Biochemist: The target is a pyridoxamine 5'-phosphate oxidase family protein from Lentzea, and the chain shown may be one domain of it. The structures and binding effects we discuss are plausible, but all are computed predictions, not measurements.
Target sequence: MLTKNGVELSQAECWEMLKTAHVGRVLYTRNAMPLAQPVPFVLHRGLIVFSLDPVTAAGVVRYGCTVGAFQVDDLTDSGTATRSVSVHGELGLLEPGQIAAVEECGLPAHGGEAVYVYIVPEVLIGRRIGDWS
Starting binder, a minibinder of 86 residues: MEELIEKLLRMLRGDKDKKELLRKFEKAIKDGDLEEMRKVLKKLIRYVAKHGDSEDAEDVAEELVELLRIVSRIYLKELRRRRRRR

Here is the predicted structure of the unmutated complex.
């Protein structure tokens, strides 16, 4: 019955990592190949929001596929203990009227043809890297 | 829970579509319908994110997402328990 609670992060700790991180990776599949795309992101009104080029966005937000995966970490050069948070939740496209607000929150502006994507952060799984025994 | 519903009612006063979503949420809670609670919470989160017009929209949305995570953890544990029972 006993668990090693120090291996898994609490939900509050997972959320705090999301609030303080600025770059993460959206995970997706293209032609049966698992891929990861690093992106700057923000939390805005509880959503993870980022932008993608249209080609990558088509691979992430596929017809009939509504669940995405996202990940952040806090790895440092000093070799200190590191943590990661994996996120699973429904994907959606940001409405055009919301774009200015997310840029005001710090999401880098892209000229031209960016596709703005959000993830509802429904499932957070956090782990301390290197503490798996 | 009752405090969050009161916040939503005050924040979203006068919007009949939002009131219907809240009624669905209250019914799902009363029925213990975890799957319906998840569905309605996602709709409420998207609505507040898109249409929230107050300074409190960020805080309310964050509370809704936290609740969704709690409900989803219970729901997923229940599904895993049923699968282990064959």
């Amino acid at each position: 019955m006993l668990t090693k609670n120090g291996v898994e992060l609490s939900q509050a700790e997972c959320w705090e990592m999301l609030k303080t991180a600025h770059v993460g990776r959206v995970l997706y599949t293209r032609n049966a190949m698992p891929l990861a795309q690093p992106v700057p992101f923000v939390l805005h009104r509880g959503l993870i929001v980022f932008s993608l080029d249209p080609v990558t966005a088509a691979g992430v937000v596929r017809y009939g596929c509504t669940v995405g995966a996202f990940q952040v970490d806090d790895l440092t050069d000093s070799g200190t203990a590191t943590r990661s948070v994996s996120v699973h939740g429904e994907l959606g496209l940001l409405e055009p009227g919301q774009i200015a607000a997310v840029e005001e929150c710090g999401l880098p502006a892209h000229g031209g043809e960016a596709v703005y994507v959000y993830i509802v952060p429904e499932v957070l799984i956090g782990r301390r890297i290197g503490d798996w025994s | 829970m009752e405090e969050l519903i009161e916040k939503l009612l005050r924040m979203l006063r006068g919007d009949k579509d939002k009131k219907e979503l809240l009624r669905k949420f209250e019914k799902a809670i009363k029925d213990g319908d975890l799957e319906e609670m998840r569905k309605v919470l996602k709709k409420l989160i998207r609505y507040v994110a898109k249409h929230g017009d107050s300074e409190d929209a960020e805080d309310v949305a964050e509370e809704l997402v936290e609740l969704l995570r709690i409900v989803s953890r219970i729901y997923l544990k229940e599904l895993r328990r049923r699968r282990r029972r064959r």
The first candidate carries V48I and L68I. In the reference, binder Val48 on helix 3 only grazes the target's Arg45, and binder Leu68 on helix 4 packs against the target's Glu122. Compare this variant with the reference: which is predicted to bind the target more tightly?

Structural biologist: The reference, by a large predicted margin, so it stays. Ile68 still rests on Glu122, and the backbone of Ile48 now hydrogen-bonds to Arg45. Elsewhere, binder Lys42 loses its packing on Glu90, Arg46 its hydrogen bond to Tyr118, and Ala49 its backbone hydrogen bond to Arg45. Perhaps the reshaped side chains shift helix 3 slightly, but the two substitutions can't be separated.

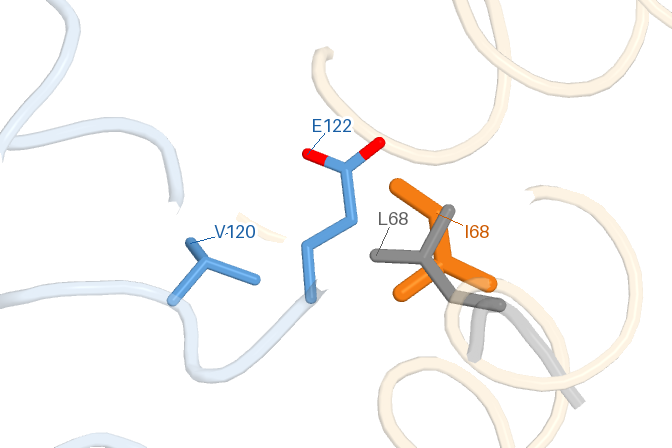
Close-up of L68I, with the old side chain gray, the new one orange, and the target's Val120 and Glu122 blue. Dashes in these pictures mark polar contacts in a single prediction; some don't hold up in repeat predictions, and the text doesn't count them.

Biochemist: Next come R38K and V65L. Binder Arg38, on helix 3, forms a salt bridge with the target's Glu122. Binder Val65, on helix 4, packs on the target's Gly46 and Pro121. Will the target be bound less tightly after these substitutions?

Structural biologist: Yes, much less tightly, according to the predictions, and the reference holds. Leu65 adds contact with the target's Trp15, but Lys38 hardly meets Glu122. Binder Lys42 also loses its packing on Glu90, and Arg46 its hydrogen bond to Tyr118. Lysine keeps the positive charge, so the likely problem is that this particular side chain doesn't renew the salt bridge.

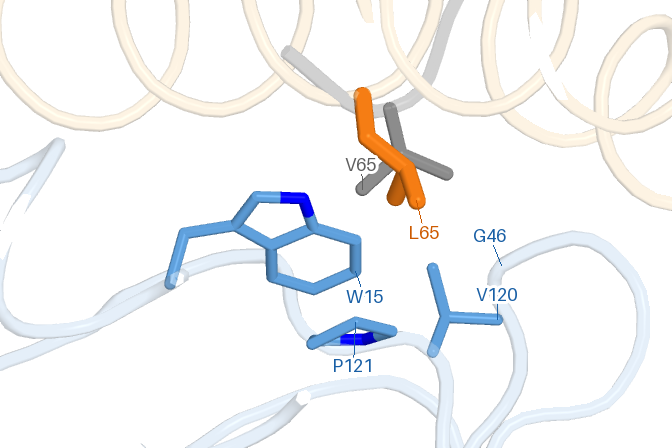
Close-up of V65L with the target's Trp15, Gly46, Val120 and Pro121.

Biochemist: The next candidate combines I45V and E58D. Binder Ile45, on helix 3, lightly touches the target's Leu47 and Val120. Binder Glu58, on helix 4, packs on the target's Arg45, and its side chain hydrogen-bonds to that residue's backbone. Do these changes raise, lower or preserve predicted binding?

Structural biologist: They preserve it, as far as the predictions can tell, and the reference is kept. Val45 packs on Val120, and Asp58 makes a salt bridge with Arg45. Binder Arg69 gains contact with Pro121, while Arg46 loses its hydrogen bond to Tyr118. Asp58 probably works because it keeps the negative charge facing Arg45.

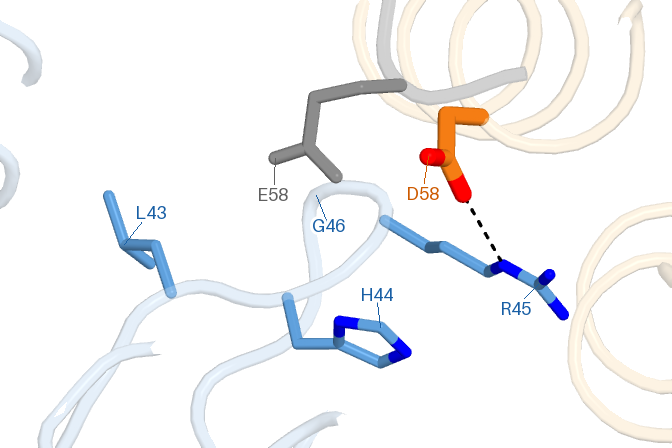
Close-up of E58D with the target's Leu43, His44, Arg45 and Gly46.

Biochemist: Now R38K returns, paired with K42E. Both positions are on helix 3. Binder Arg38 has its salt bridge with the target's Glu122, while binder Lys42 packs on Glu90 and forms salt bridges with both Glu90 and Glu122. Could you tell me how predicted binding shifts, if at all?

Structural biologist: It shifts sharply downward, and the reference remains. The model doesn't settle on a pose we can trust, so there are no new contacts to interpret. The likely reason is charge: Glu42 would put a negative side chain where the target already presents two glutamates.

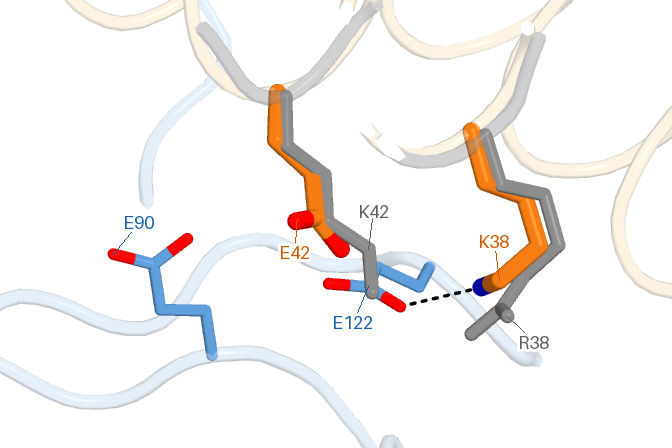
Close-up of K42E and R38K with the target's Glu90 and Glu122.

Biochemist: A57V and L68Q come next, both on helix 4. Binder Ala57 packs on the target's Arg45, and binder Leu68 packs on Glu122. Is this a gain-of-affinity pair, by prediction?

Structural biologist: No, predicted affinity falls a long way, and the reference is unchanged. Again the modelled pose is too uncertain to read. Valine is bulkier than alanine and glutamine more polar than leucine, so either change could disturb the packing, but nothing here tells us which does.

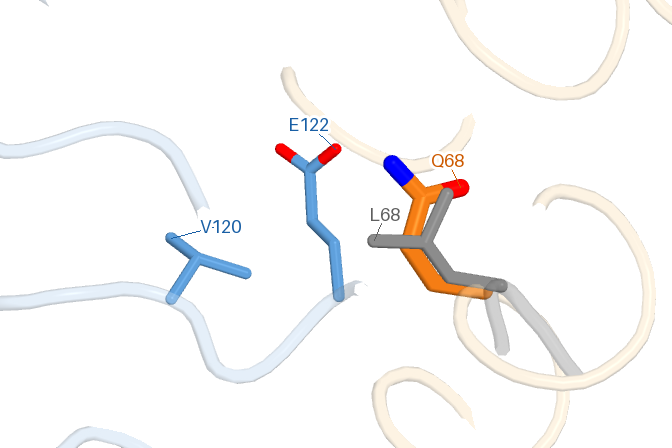
Close-up of L68Q with the target's Val120 and Glu122.

Biochemist: Then R46L with V65P. Binder Arg46, on helix 3, has a salt bridge with the target's Glu90 and a hydrogen bond to Tyr118. Binder Val65 packs on Gly46 and Pro121 from helix 4. Would this variant be expected to outcompete the reference for the target?

Structural biologist: No, it would plausibly lose, and by a wide margin, so the reference stands. No dependable bound arrangement emerges. Leucine can't replace arginine's charge opposite Glu90, and proline tends to disrupt a helix; I'd infer that one or both matter.

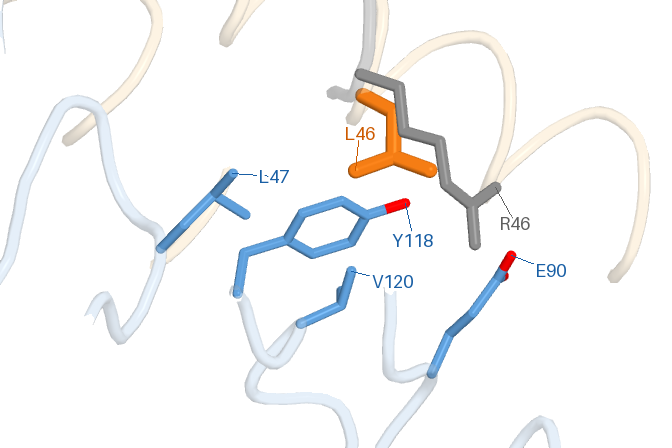
Close-up of R46L with the target's Leu47, Glu90, Tyr118 and Val120.

Biochemist: K42E appears again, this time with E62D. Binder Lys42 pairs with the target's Glu90 and Glu122, as before. Binder Glu62, on helix 4, packs on and hydrogen-bonds to Trp15, and forms a salt bridge with Lys19. Which is predicted to bind more tightly, this variant or the reference?

Structural biologist: The reference, and the predicted gap is large. The variant is modelled in a different pose, where Glu42 forms a salt bridge with the target's Arg30 and a hydrogen bond to Asn31. Asp62 has no lasting contact with the target. The acid at 42 has probably found a basic partner away from the original glutamates.

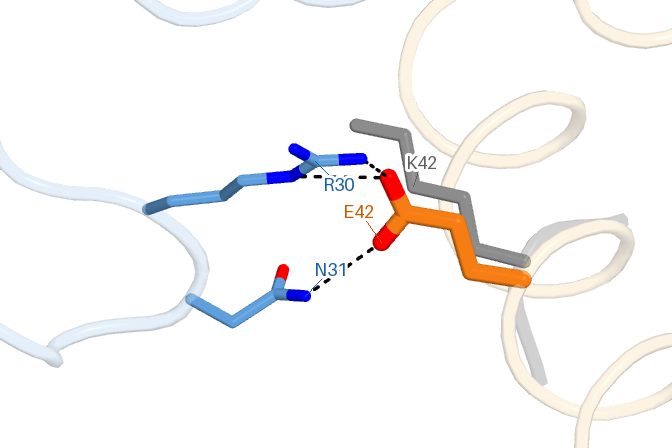
Close-up of K42E, the old binder laid onto the new pose, with the target's Arg30 and Asn31.

Biochemist: The next pair is V65F and R69Y, both on helix 4. Binder Val65 packs on the target's Gly46 and Pro121, and binder Arg69 packs on Trp15, Glu122 and Leu124. Should we expect the target to be bound less tightly?

Structural biologist: Yes, far less tightly in the predictions, so the reference carries on. The model gives no reliable placement for either new side chain. Two aromatic rings may simply be too bulky for this surface, though that is a guess from size alone.

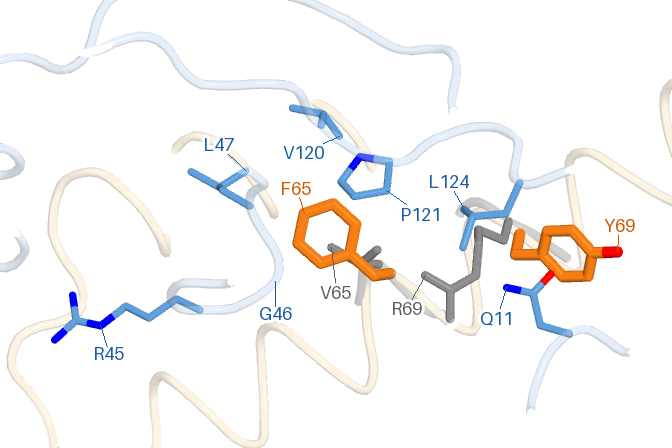
Close-up of V65F and R69Y with the target's Gln11, Arg45, Gly46, Leu47, Val120, Pro121 and Leu124.

Biochemist: R69V and S72N follow, again on helix 4. Binder Arg69 has those contacts with Trp15, Glu122 and Leu124, while binder Ser72 packs on and hydrogen-bonds to the target's Glu122. Is predicted binding raised, lowered or preserved?

Structural biologist: Lowered, and heavily; the reference stays. Val69 keeps only Glu122. Asn72 still packs there, with its side chain now hydrogen-bonding to the Glu122 backbone, and binder Glu66 picks up Trp15. The loss of Trp15 and Leu124 at position 69 may contribute, but the pair doesn't show which substitution is costly.

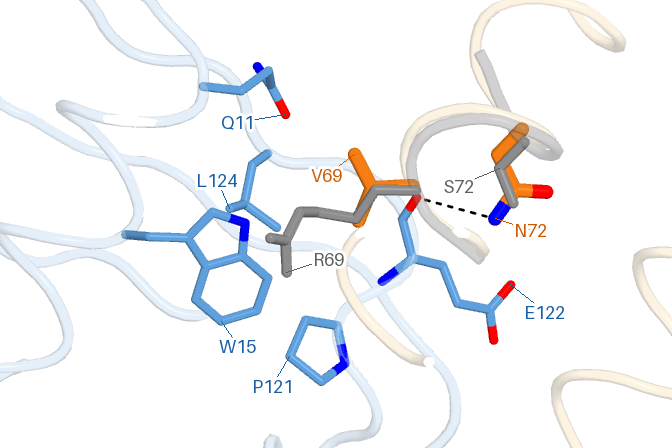
Close-up of R69V and S72N with the target's Gln11, Trp15, Pro121, Glu122 and Leu124.

Biochemist: What about R38I with E62I? Binder Arg38 forms the salt bridge with the target's Glu122; binder Glu62 contacts Trp15 and pairs with Lys19. How does predicted binding shift, if it does?

Structural biologist: Downward, by a large amount, and the reference is retained. There is no pose firm enough to yield contacts. Isoleucine is uncharged, so both salt bridges would be lost, which is the likeliest explanation.

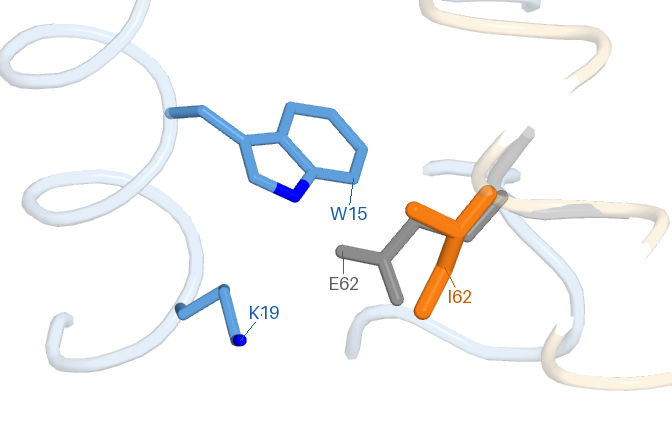
Close-up of E62I, the variant laid onto the earlier design's pose, with the target's Trp15 and Lys19.

Biochemist: A57P and E62K are next, on helix 4. Binder Ala57 packs on the target's Arg45, and binder Glu62 has its contacts with Trp15 and Lys19. Are these predicted to be gain-of-affinity substitutions?

Structural biologist: No, together they reduce predicted affinity, clearly though not drastically. The reference stays. Pro57 still packs on Arg45, but Lys62 holds no stable contact, and binder Gly52 loses its backbone hydrogen bond to Arg45. Lys62 probably suffers from sharing a positive charge with the target's Lys19.

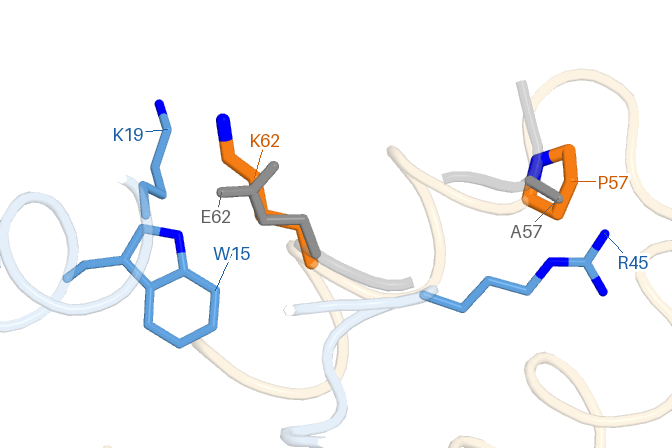
Close-up of E62K and A57P with the target's Trp15, Lys19 and Arg45.

Biochemist: Now V65A, together with R69V. Binder Val65 packs on the target's Gly46 and Pro121, and binder Arg69 on Trp15, Glu122 and Leu124. Would this variant be expected to outcompete the reference?

Structural biologist: Yes, plausibly it would. The predicted improvement is plain, so both substitutions carry forward and this becomes the reference. Ala65 packs on Trp15, and Val69 keeps all three of Arg69's contacts. Binder Lys42 now packs on Glu122, Ile45 on Val120 and Lys50 on Gln98, though Ser72 loses its hydrogen bond to Glu122. Less bulk at 65 may let the surfaces settle together, but credit can't be divided within the pair.

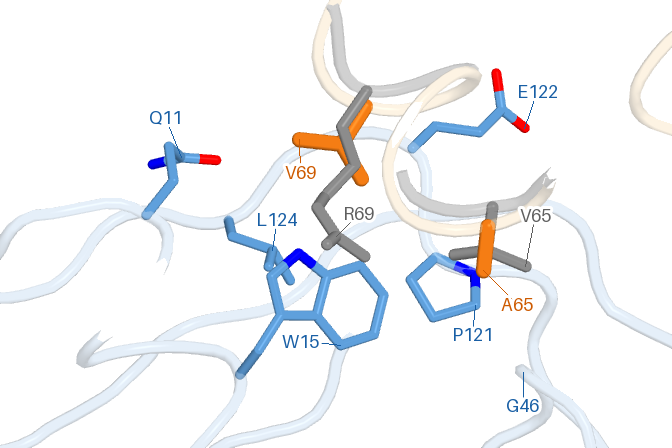
Close-up of R69V and V65A with the target's Gln11, Trp15, Gly46, Pro121, Glu122 and Leu124.

Biochemist: On that new reference, A49W and A61Y are tried. Binder Ala49, on helix 3, packs on the target's Leu47 and makes a backbone hydrogen bond to Arg45. Binder Ala61, on helix 4, packs on Arg45. Which is predicted to bind more tightly?

Structural biologist: The reference, by a large margin, so it is kept. Trp49 actually touches more of the target: His44, Arg45, Leu47, Leu94 and Gln98, plus a side-chain hydrogen bond to the His44 backbone. Tyr61 still packs on Arg45, while binder Lys50 loses Gln98. The contact list doesn't explain the drop; the cost of fitting two large aromatics is my best inference.

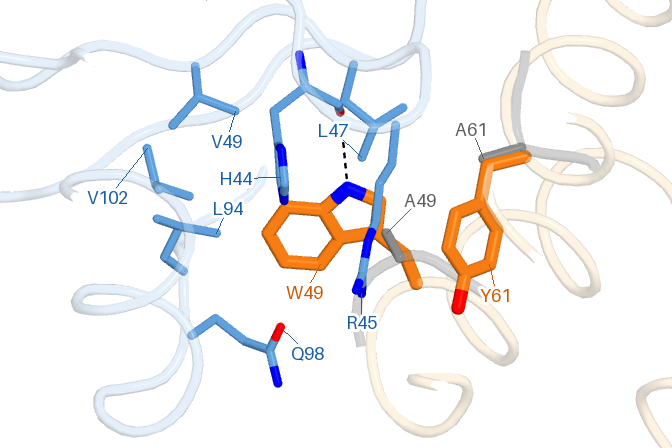
Close-up of A49W and A61Y with the target's His44, Arg45, Leu47, Val49, Leu94, Gln98 and Val102.

Biochemist: K42R and S72R, then. Binder Lys42 packs on the target's Glu90 and Glu122 and forms salt bridges with both, while binder Ser72 packs on Glu122. Will predicted binding be weaker?

Structural biologist: Yes, much weaker, and the reference stays. Arg42 packs on both glutamates but keeps only the Glu122 salt bridge. Arg72 still packs on Glu122. The missing Glu90 pairing may matter, yet these modest contact changes don't fully account for so large a fall.

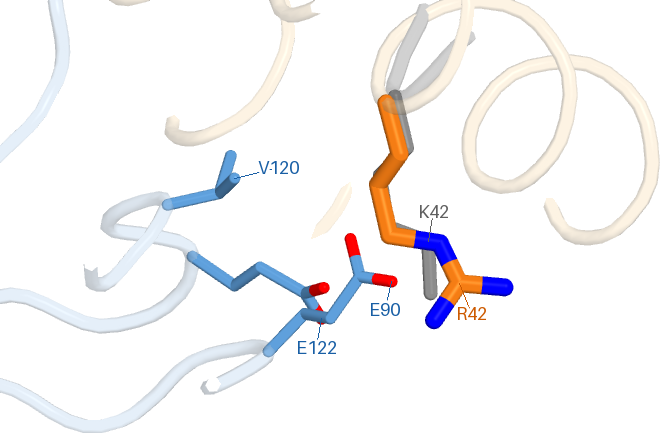
Close-up of K42R with the target's Glu90, Val120 and Glu122.

Biochemist: E58D returns with R73E, both on helix 4. Binder Glu58 packs on the target's Arg45 and forms a salt bridge with it; binder Arg73 packs on Gln11. Does this raise, lower or preserve predicted binding?

Structural biologist: It preserves it, within what the predictions can resolve, and the reference is not replaced. Asp58 keeps the salt bridge, and Glu73 hydrogen-bonds to Gln11. Binder Ile45 loses its packing on Val120. Gln11 is polar but uncharged, which may be why either charge is tolerated opposite it.

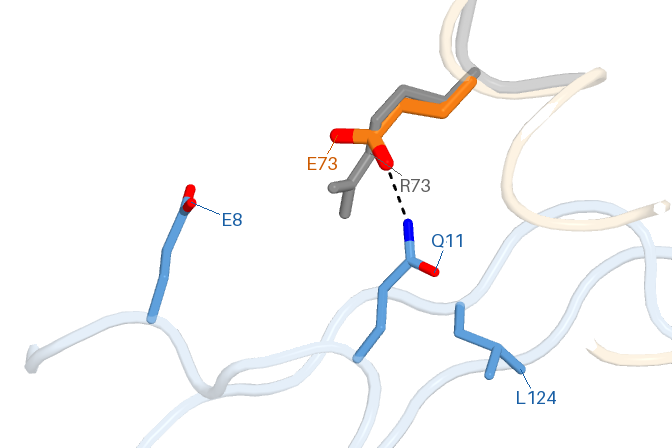
Close-up of R73E with the target's Glu8, Gln11 and Leu124.

Biochemist: Next, A61G with E62Q on helix 4. Binder Ala61 packs on the target's Arg45, and binder Glu62 now has just its salt bridge with Lys19. How might predicted binding shift?

Structural biologist: Upward, and plainly. Both substitutions carry forward, joining V65A and R69V in the new reference. Gly61 only skims Arg45 and Gly46, but Gln62 packs on Trp15 and Lys19. Binder Glu66 takes up a salt bridge with Lys19, and Ile45 packs on Leu47. That replacement salt bridge probably offsets the charge lost at 62, though the pair leaves each share unknown.

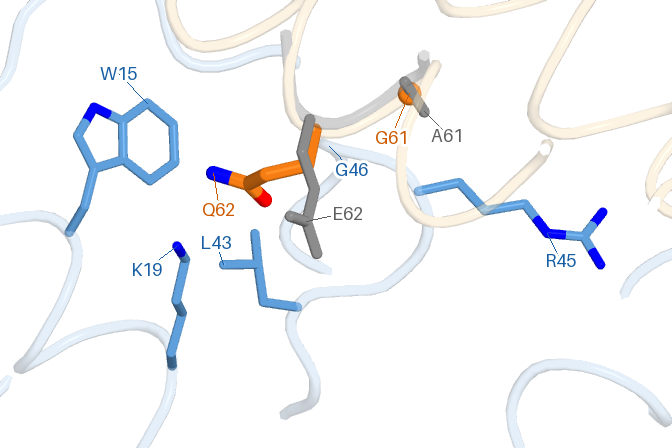
Close-up of E62Q and A61G with the target's Trp15, Lys19, Leu43, Arg45 and Gly46.

Biochemist: Back on helix 3, the candidate is R38P with I45T. Binder Arg38 forms its salt bridge with the target's Glu122, and binder Ile45 packs on Leu47 and Val120. Does predicted affinity improve?

Structural biologist: No, it drops severely, and the reference remains. The binder is modelled in another pose, with Thr45 against the target's Cys65 and Pro38 without a stable contact. Proline can't supply the charge that pairs with Glu122, and it may also disturb the helix.

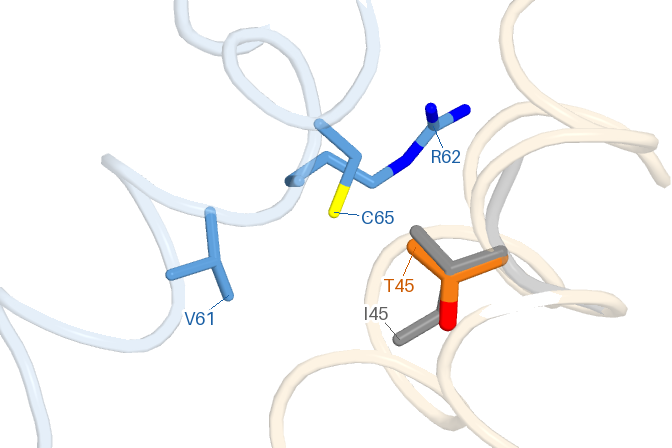
Close-up of I45T, the old binder laid onto the new pose, with the target's Val61, Arg62 and Cys65.

Biochemist: E66F and L76G are on helix 4. Binder Glu66 packs on the target's Trp15 and forms a salt bridge with Lys19; binder Leu76 makes only slight contact with Val123. Would this variant be predicted to win against the reference?

Structural biologist: Plausibly not; it would lose, by a clear but not extreme margin. The reference is kept. Phe66 packs on Gln11, Ala12 and Trp15, and Gly76 has no stable contact. Binder Val69 and Ile70 gain Gln11, and Ser72 a hydrogen bond to Glu122. Against that, packing is lost from Lys42 to Glu122, Ile45 to Leu47 and Arg46 to Tyr118. An uncharged ring also can't keep the Lys19 salt bridge, which is a likely cost.

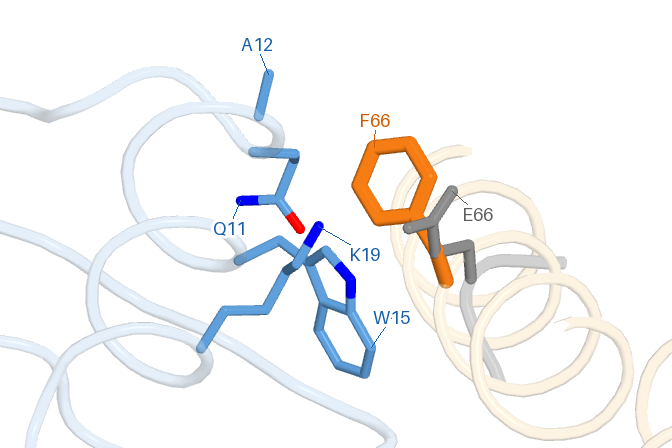
Close-up of E66F with the target's Gln11, Ala12, Trp15 and Lys19.

Biochemist: And K42A with V69L? Binder Lys42 packs on and forms a salt bridge with the target's Glu122, while binder Val69 packs on Trp15, Pro121, Glu122 and Leu124. Which is the tighter predicted binder, the variant or the reference?

Structural biologist: The reference, by a wide predicted margin. Ala42 just brushes Glu90 and Val120. Leu69 keeps Trp15, Glu122 and Leu124, and swaps Pro121 for Val123. Ser72 gains a side-chain hydrogen bond to the Glu122 backbone, but Arg46 loses its hydrogen bond to Tyr118, and Gln62 its packing on Trp15 and Lys19. The lost charge at 42 is the likeliest cause, although V69L isn't tested alone.

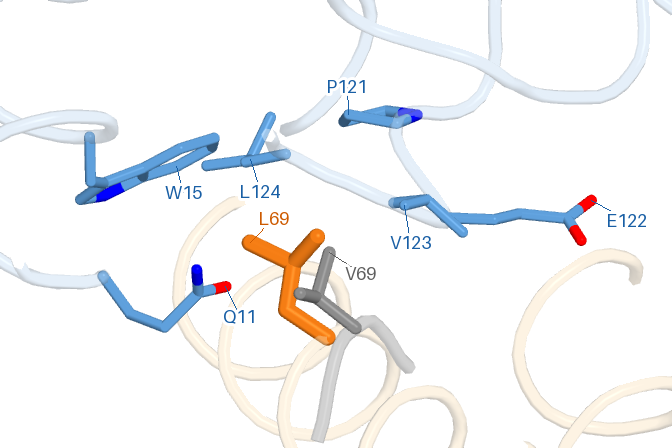
Close-up of V69L with the target's Gln11, Trp15, Pro121, Glu122, Val123 and Leu124.

Biochemist: Which design finishes as the best overall?

Structural biologist: The one carrying A61G, E62Q, V65A and R69V, which is predicted to bind better than the starting design.
Final binder: MEELIEKLLRMLRGDKDKKELLRKFEKAIKDGDLEEMRKVLKKLIRYVAKHGDSEDAEDVGQELAELLVIVSRIYLKELRRRRRRR

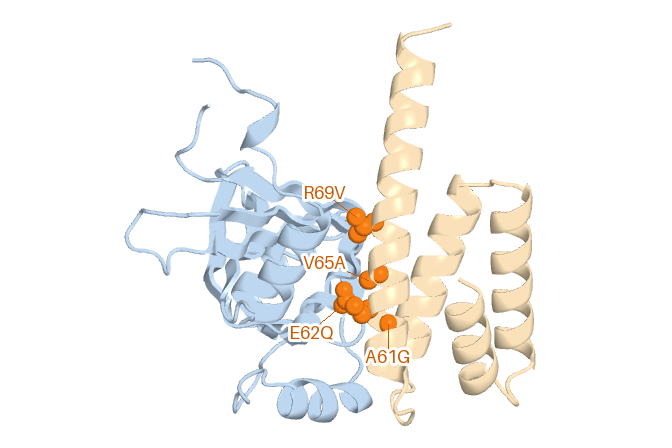
The whole final complex, target pale blue and binder pale orange, with the side chains that differ from the start as orange spheres.

Biochemist: So what does this target want from a binder?

Structural biologist: On helix 3, the predictions favor positive charge facing the target's acidic Glu90 and Glu122: Arg38, Lys42 and Arg46. Every replacement tried at these positions does much worse, even lysine at 38 and arginine at 42, though always alongside a second substitution. Lys50 forms a similar salt bridge with Glu95 but is never varied. Position 45 suits a hydrophobic residue, with valine seemingly tolerated.

On helix 4, position 58 needs an acid for the target's Arg45, and aspartate serves about as well as glutamate. Small residues look best nearby, at 57 and 61. Around Trp15 and Lys19, the favored set is Gln62, Ala65, Glu66 and Val69: polar, small, acidic and compact hydrophobic. Larger side chains at 65 all accompany steep losses. Val69 is less certain, since it does well beside Ala65 but poorly beside Asn72. Leu68 and Ser72 are best left alone for now, while 73 seems to accept either charge.

Biochemist: And what should a designer avoid?

Structural biologist: The predictions disfavor acids at 42, a lysine at 62 facing Lys19, proline within these helices, and bulky aromatics at the tightly packed positions. More contacts don't guarantee a better prediction, as Trp49 shows. And because substitutions came in pairs, most of these lessons deserve testing one change at a time.